# Shaping a minibinder, swap by swap

The target is D,D-heptose 1,7-bisphosphate phosphatase from Xanthomonadales.

Target sequence: MPTLRDPYLDPAVAALLAANPAPRMALFLDRDGVVNLNHGYVHTPERTEWVPGIFELVARAHRRGYLPIVVTNQAGIGRGLYDEAAFLDYTAWMHEQFAGRGTPLLATFWCPHHPEAGIGEYRVACGCRKPQSGMMLAAIERFDIDPVRSLLIGDQPSDVEAAHAVGVAARLIAERDWGRGMAGVLGAEP

Starting binder: MSKKEKYIEYLIDRLISLIEPFGKSLVNKVKNDSSPEVAELFIELSFRVLKKNIKRLEKAIKEE

This is the structural model for those sequences.
């Protein structure tokens, strides 16, 4: 059975969970197009450009009691463009960038599969690749997340569909939402 | 209403809020003839979440 990958856990995961007792609120984030600009198969620091306002958005999420969790389709792995080790090295670097700004990410859930373009074991119609909800549901189970109090921010309809399947509200963003800390994306400031 | 009663109501409301979307999603997987891999993952994880919350409610009713 194609398996859901274990998430990358931020080094601060235990401290973040201790500071935010269950049940928890999550801010689920797509990676490409939400965290970093979607330049296609981004998996190295030198190819990374951050979506304008993302660090301020994640800082605001923390202040409102959300734990930020990345959920990302990474079909570049299944296509053989980079491997799981390279992705995890990149993910560790990405987590360091957020932690270094005082806005740590809790975890990154990822799916290397693609039902048509995948090579070998990666060619499968899995339960984790969005719009399937396996990554979000795994996070809900692992971290005792309350879906009704949580939010997904994505840039594709498949993100919205994955969130709705597990009872998480979804916000679709586009380039016009970038900048100014993405004001209004989480709702009005108190 | 006592604090215990309010907490029990909260847990019931939370359980209801999980059952509705999970139930709709399970029905949709049956309707759409989802692959075994897709259906099995959703069933396993969604039932783990539900069982944890049912146990939480049981404990709150029986103790303090």
């Amino acid at each position: 059975m194609p398996t859901l990958r274990d998430p990358y856990l931020d080094p601060a995961v235990a401290a973040l969970l201790a500071a935010n007792p269950a049940p928890r609120m999550a801010l689920f984030l797509d990676r490409d197009g939400v965290v970093n600009l979607n330049h296609g198969y981004v998996h190295t620091p030198e190819r990374t450009e951050w979506v304008p306002g993302i660090f301020e958005l994640v800082a605001r999420a923390h202040r409102r009691g959300y734990l930020p969790i990345v959920v990302t389709n990474q079909a570049g792995i299944g296509r053989g463009l980079y491997d799981e080790a390279a992705f995890l090295d990149y993910t560790a670097w990405m987590h360091e960038q957020f932690a270094g700004r005082g806005t740590p990410l809790l975890a990154t859930f990822w799916c290397p599969h693609h039902p048509e373009a995948g090579i070998g074991e990666y060619r499968v119609a899995c339960g984790c690749r969005k719009p399937q909800s396996g990554m979000m549901l795994a996070a809900i189970e692992r971290f005792d997340i309350d879906p009704v109090r949580s939010l997904l921010i994505g840039d594709q309809p498949s993100d919205v569909e994955a969130a709705h399947a597990v009872g998480v509200a979804a916000r679709l963003i586009a380039e016009r939402d970038w900048g100014r800390g993405m004001a209004g994306v989480l709702g009005a400031e108190p | 209403m006592s604090k215990k009663e309010k907490y029990i109501e909260y847990l019931i409301d939370r359980l209801i809020s999980l059952i509705e979307p999970f139930g709709k999603s399970l029905v949709n997987k049956v309707k759409n003839d989802s692959s075994p891999e897709v259906a099995e993952l959703f069933i396993e994880l969604s039932f783990r979440v539900l069982k944890k919350n049912i146990k939480r409610l049981e404990k709150a009713i029986k103790e303090e």

Every structure here is computed, and every binding outcome is inferred from those structures rather than measured.

## 1. Arg56→Thr

Would the binder bind better or worse after Arg56→Thr? Worse, by prediction. On helix 2, Arg56 forms a salt bridge with target Asp144. The short, neutral threonine instead hydrogen-bonds to target Asp146 and touches Val148, with the binder sitting differently. Losing the charge pair is a likely cost. The starting design remains our template, the best design so far.

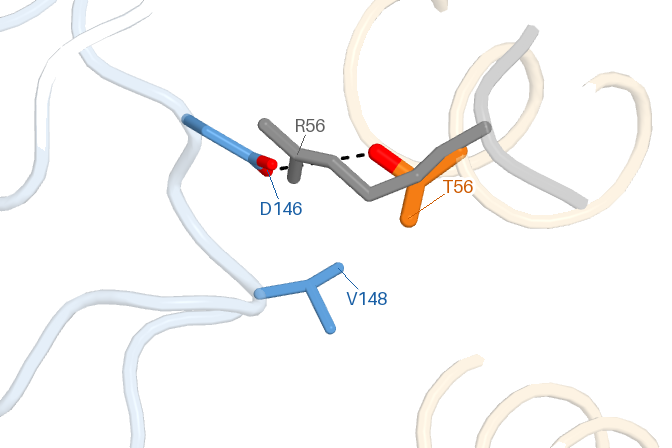
Arg56→Thr with the old binder laid onto the new pose, showing the old side chain in gray, the new in orange, and target Asp146 and Val148 in blue. The close-ups each come from a single predicted structure, whose polar contacts are dashed; the description keeps to bonds found in a majority of the models.

## 2. Lys29→Arg and Phe42→Trp

Is pairing Lys29→Arg with Phe42→Trp bad news? Yes, predicted binding suffers badly. On helix 1, arginine keeps lysine's hydrogen bond to target Gln132. On helix 2, tryptophan keeps phenylalanine's contacts with target Leu137 and Val166 and adds Ser133 and Ala165. The larger ring may crowd this patch, though neither swap is tested alone.

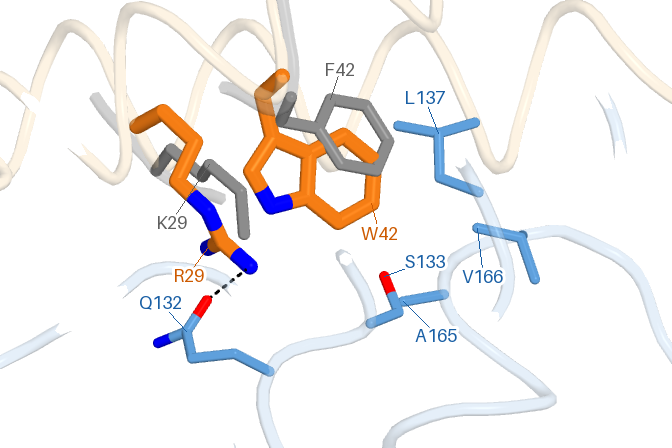
Lys29→Arg and Phe42→Trp with target Gln132, Ser133, Leu137, Ala165 and Val166.

## 3. Leu18→Met

Is it true that Leu18→Met would leave binding unaffected? No, it is expected to drop. Leu18, on helix 1, rests against target Pro147. Methionine meets target Ala165, Val166 and Gly167 instead, and the binder shifts. Branched leucine may hold the original placement better than a flexible chain can.

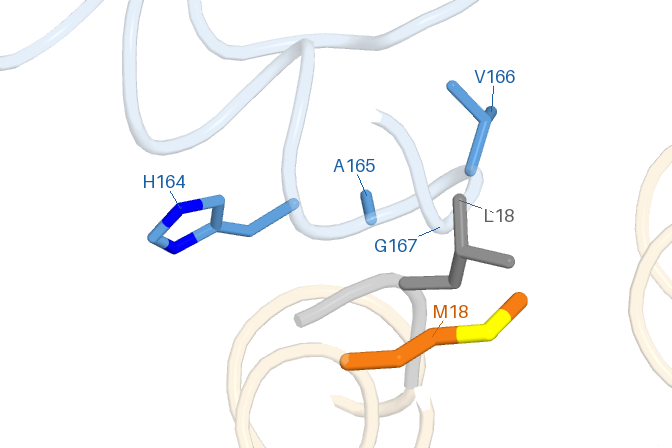
Leu18→Met with target His164 through Gly167, the old binder overlaid on the new pose.

## 4. Ile19→Thr

Would the Ile19→Thr mutant bind better or worse than the template? Neither; the prediction is about the same. Neither residue makes lasting contact with the target from this helix 1 position, which may explain the tolerance. The template keeps isoleucine.

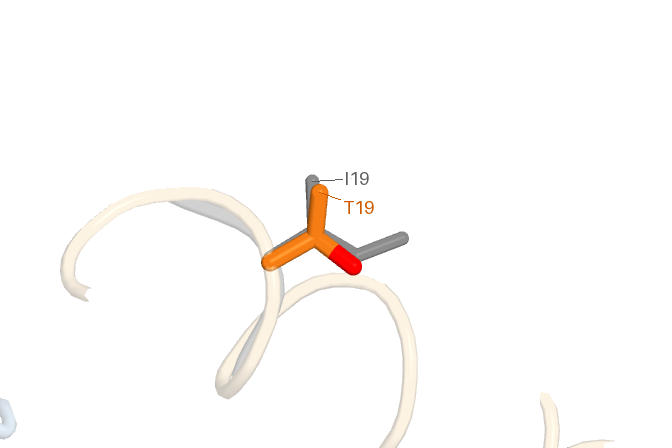
Ile19→Thr, with no target residue near enough to draw.

## 5. Tyr10→Met and Glu40→Ile

If the template acquires Tyr10→Met and Glu40→Ile, which way does binding move? Downward, in the model. Tyr10, on helix 1, grazes target Pro23, Asp146 and Arg149, and methionine gives up that light touch. Position 40, on helix 2, has no stable partner before or after. Binder Arg14 also ends up near target Arg149, where the positive charges may repel. Either swap could be responsible.

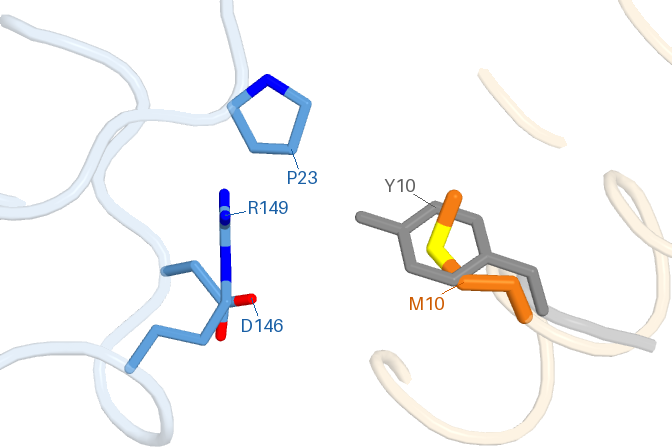
Tyr10→Met with target Pro23, Asp146 and Arg149.

## 6. Arg48→Ile

Is binding preserved, improved or reduced following Arg48→Ile? Sharply reduced, by prediction. Both side chains lean on target Glu141 from helix 2, so the contact survives while its chemistry changes. A long, positive arginine probably suits that acidic neighbor much better than a nonpolar isoleucine does.

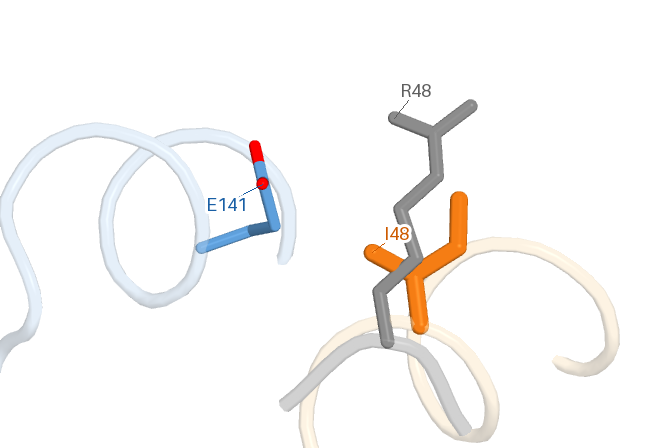
Arg48→Ile beside target Glu141.

## 7. Glu40→Leu

Would binding be better or worse after Glu40→Leu? Worse, the model suggests. Neither residue steadily engages the target. Elsewhere, binder Ser25 gains packing against target Ala165 and binder Val38 against target Cys126, while binder Pro21 loses target Val166. These shifts offer no clear explanation, although both mutants with a nonpolar residue at 40 fall behind.

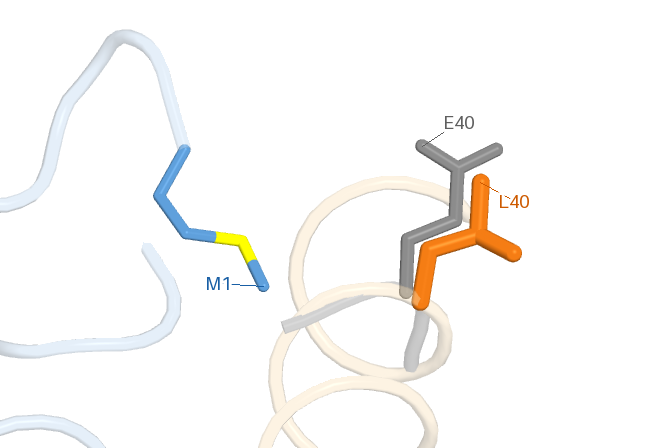
Glu40→Leu with target Met1.

## 8. Pro21→Val

Is Pro21→Val bad news for binding? No, good news: predicted binding rises. Valine covers target Val166 and Gly167 just as proline does, while binder Tyr10 now reaches target Arg149 and binder Arg56 reaches target Pro23. Proline lacks the backbone NH used in helical hydrogen bonds, so valine may steady helix 1 while preserving the nonpolar contact. This mutant becomes the template.

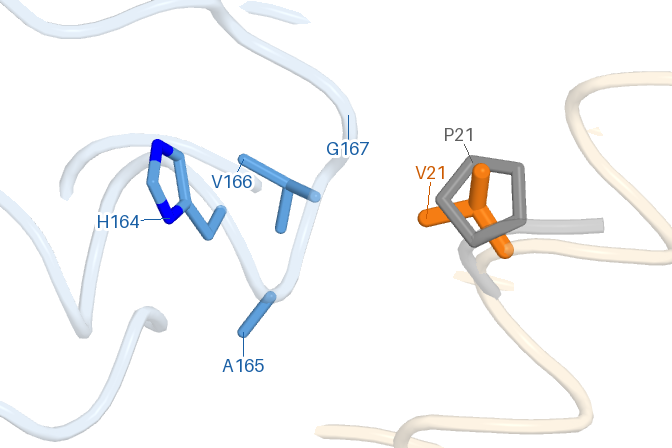
Pro21→Val with target His164, Ala165, Val166 and Gly167.

## 9. Ser25→Phe and Val38→Ser

Would Ser25→Phe with Val38→Ser leave binding unaffected? No, computed binding falls steeply. On helix 1, phenylalanine touches target Ala165 but cannot make serine's hydrogen bond to its backbone. On helix 2, Ser38 trades valine's packing against target Gly127 and Gln132 for a hydrogen bond to Gln132. The contacts just gained by binder Tyr10 and Arg56 also vanish. We cannot divide the cost between the swaps.

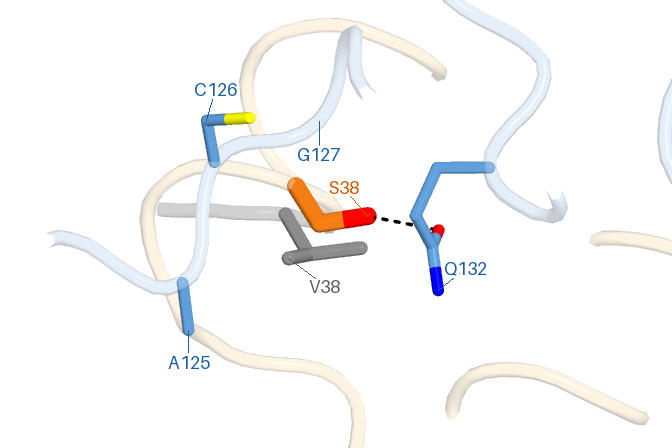
Val38→Ser with target Ala125, Cys126, Gly127 and Gln132.

## 10. Glu37→Gly and Leu41→Met

Would a mutant with Glu37→Gly and Leu41→Met bind better or worse than the template? Better, by prediction. Both sit on helix 2, where position 37 has no regular target partner either way. Leu41 touches only target Gly127, whereas methionine also reaches Met1, Leu4 and Cys128. That reach across the target's loops plausibly helps, even as binder Arg56 loses target Pro23, but glycine may contribute too. Both swaps enter the template.

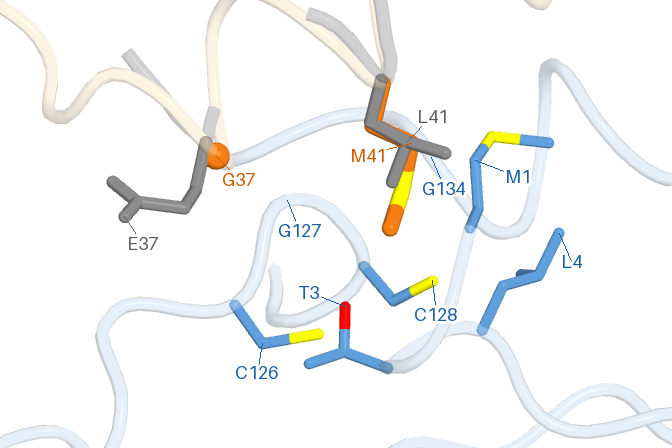
Glu37→Gly and Leu41→Met with target residues including Met1, Leu4, Gly127 and Cys128.

## 11. Phe47→Ala

Suppose the template acquires Phe47→Ala: where does binding go? Far downward, the model predicts. Phe47, on helix 2, has no persistent target contact, yet the alanine mutant cannot be placed reliably on the target. Contacts do not explain this; perhaps the ring supports the binder's own fold.

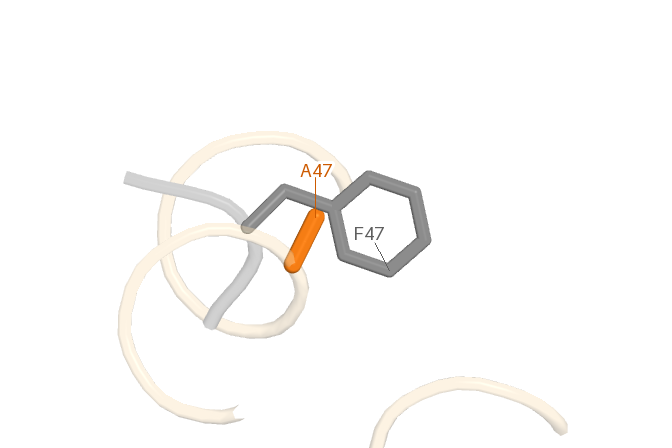
Phe47→Ala, with no target residue close enough to show.

## 12. Val21→Ala

Is binding preserved, improved or reduced following Val21→Ala? Reduced, as modelled. Valine sits against target Val166 and Gly167, while alanine only brushes them and Ala165. Alanine favors helices, so helix stability alone seems insufficient here. The position probably also needs the bulk that valine and proline offer.

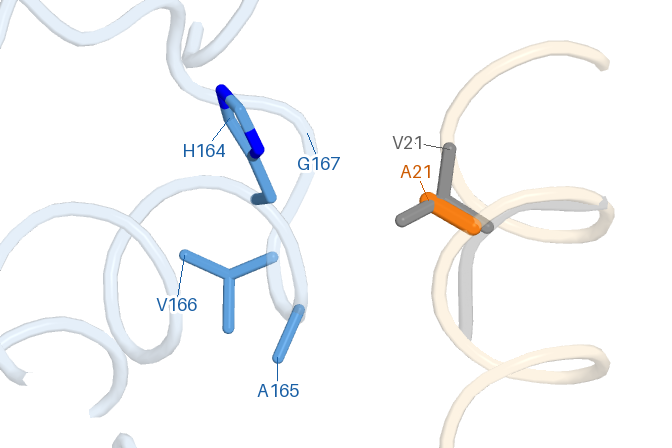
Val21→Ala with target His164 through Gly167.

## 13. Phe22→Trp and Ser46→Glu

Would the binder do better or worse after Phe22→Trp and Ser46→Glu? Much worse, by prediction. On helix 1, tryptophan retains contact with target Leu137 and Val166 and adds a hydrogen bond to the latter's backbone. On helix 2, glutamate presses against target Leu137, which serine only skims. Binder Phe42 gains contacts, but Tyr10 and Val21 lose packing and Ser25 loses its hydrogen bond. Ring bulk, a charge against a nonpolar patch, or both could be at fault.

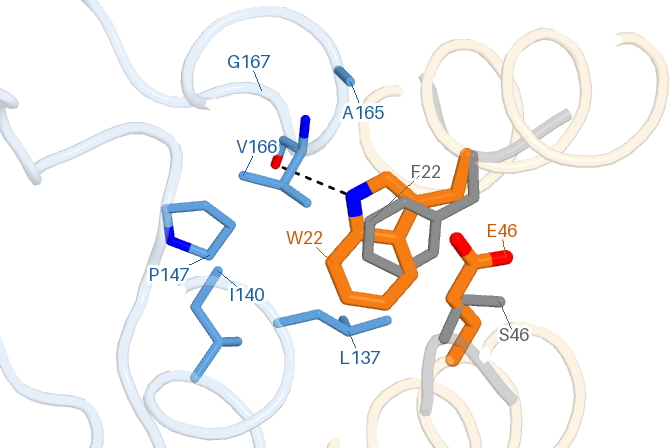
Phe22→Trp and Ser46→Glu with target residues including Leu137, Ala165 and Val166.

## 14. Glu44→Phe and Leu45→Phe

Do Glu44→Phe and Leu45→Phe spell trouble? Yes, predicted binding suffers. Both helix 2 positions lose target Met1. Phe45 keeps target Leu137 and Ala138, and exchanges Gly134 for Leu4 and Glu141. Even with a new salt bridge from binder Arg48 to target Glu141, the mutant trails, suggesting that one or both rings fit less well.

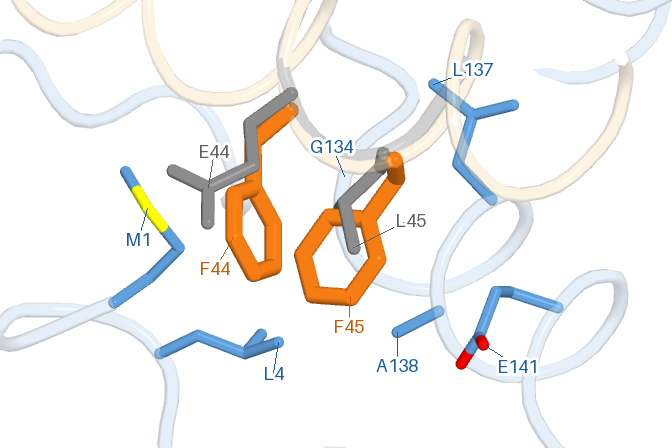
Glu44→Phe and Leu45→Phe with target Met1, Leu4, Gly134, Leu137, Ala138 and Glu141.

## 15. Asn53→Gln

Is it true that Asn53→Gln would leave binding unchanged? No, it is predicted to drop. Asn53, on helix 2, has no consistent target contact, and the longer glutamine only just reaches target Asp144. That small difference leaves the loss unexplained.

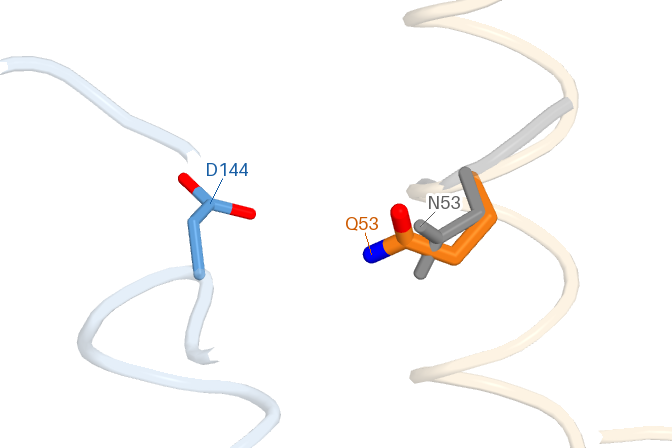
Asn53→Gln near target Asp144.

## 16. Met41→Gln

Would the Met41→Gln mutant bind better or worse than the template? Worse, in the model. Glutamine keeps target Leu4 and Gly127 and hydrogen-bonds to the backbone of Pro2, but loses Met1 and Cys128. Binder Glu44 and Leu45 lose target Met1 too. Since glutamine and methionine are similar in length, nonpolar character appears to matter here.

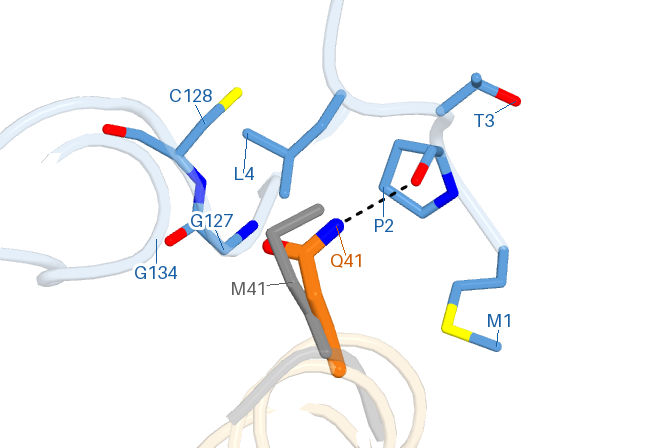
Met41→Gln with target residues including Met1, Pro2, Leu4, Gly127 and Cys128.

## What does this target want?

The best design carries Pro21→Val, Glu37→Gly and Leu41→Met, and is predicted to bind far better than the start.

Final binder: MSKKEKYIEYLIDRLISLIEVFGKSLVNKVKNDSSPGVAEMFIELSFRVLKKNIKRLEKAIKEE

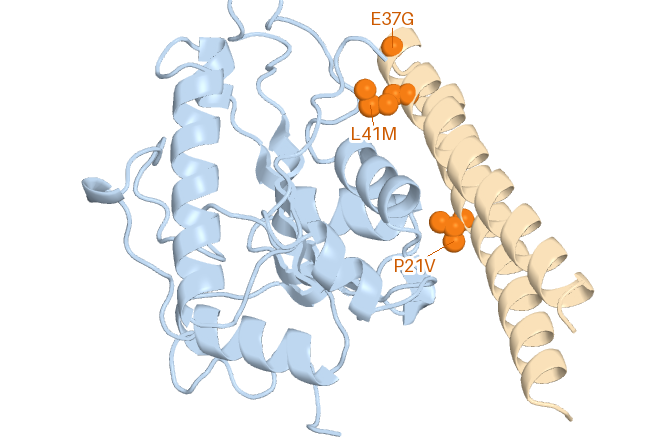
The final complex, with the target pale blue, the binder pale orange and the side chains changed from the start as orange spheres.

The predictions favor a nonpolar center, with binder Phe22, Phe42 and Leu45 around target Leu137, binder Leu18 on target Pro147, and binder Val49 on target Ile140. Against the target's loops, they favor valine at binder position 21 near target Gly167, and methionine at 41, introduced alongside Gly37, reaching the target's N-terminus.

Around this center, they favor keeping polar partners: binder Ser25 for the backbone of target Ala165, binder Lys29 for target Gln132, and the binder's positive Arg48, Lys52 and Arg56 facing target Glu141 and Asp144.

They discourage removing the charge at binder position 48 or 56, shrinking 21 or making 41 polar. Larger aromatics in the center also look unpromising, though these appear only in paired swaps. Finally, they favor retaining binder Glu40, Phe47 and Asn53, since a residue can matter to predicted binding without steadily touching the target.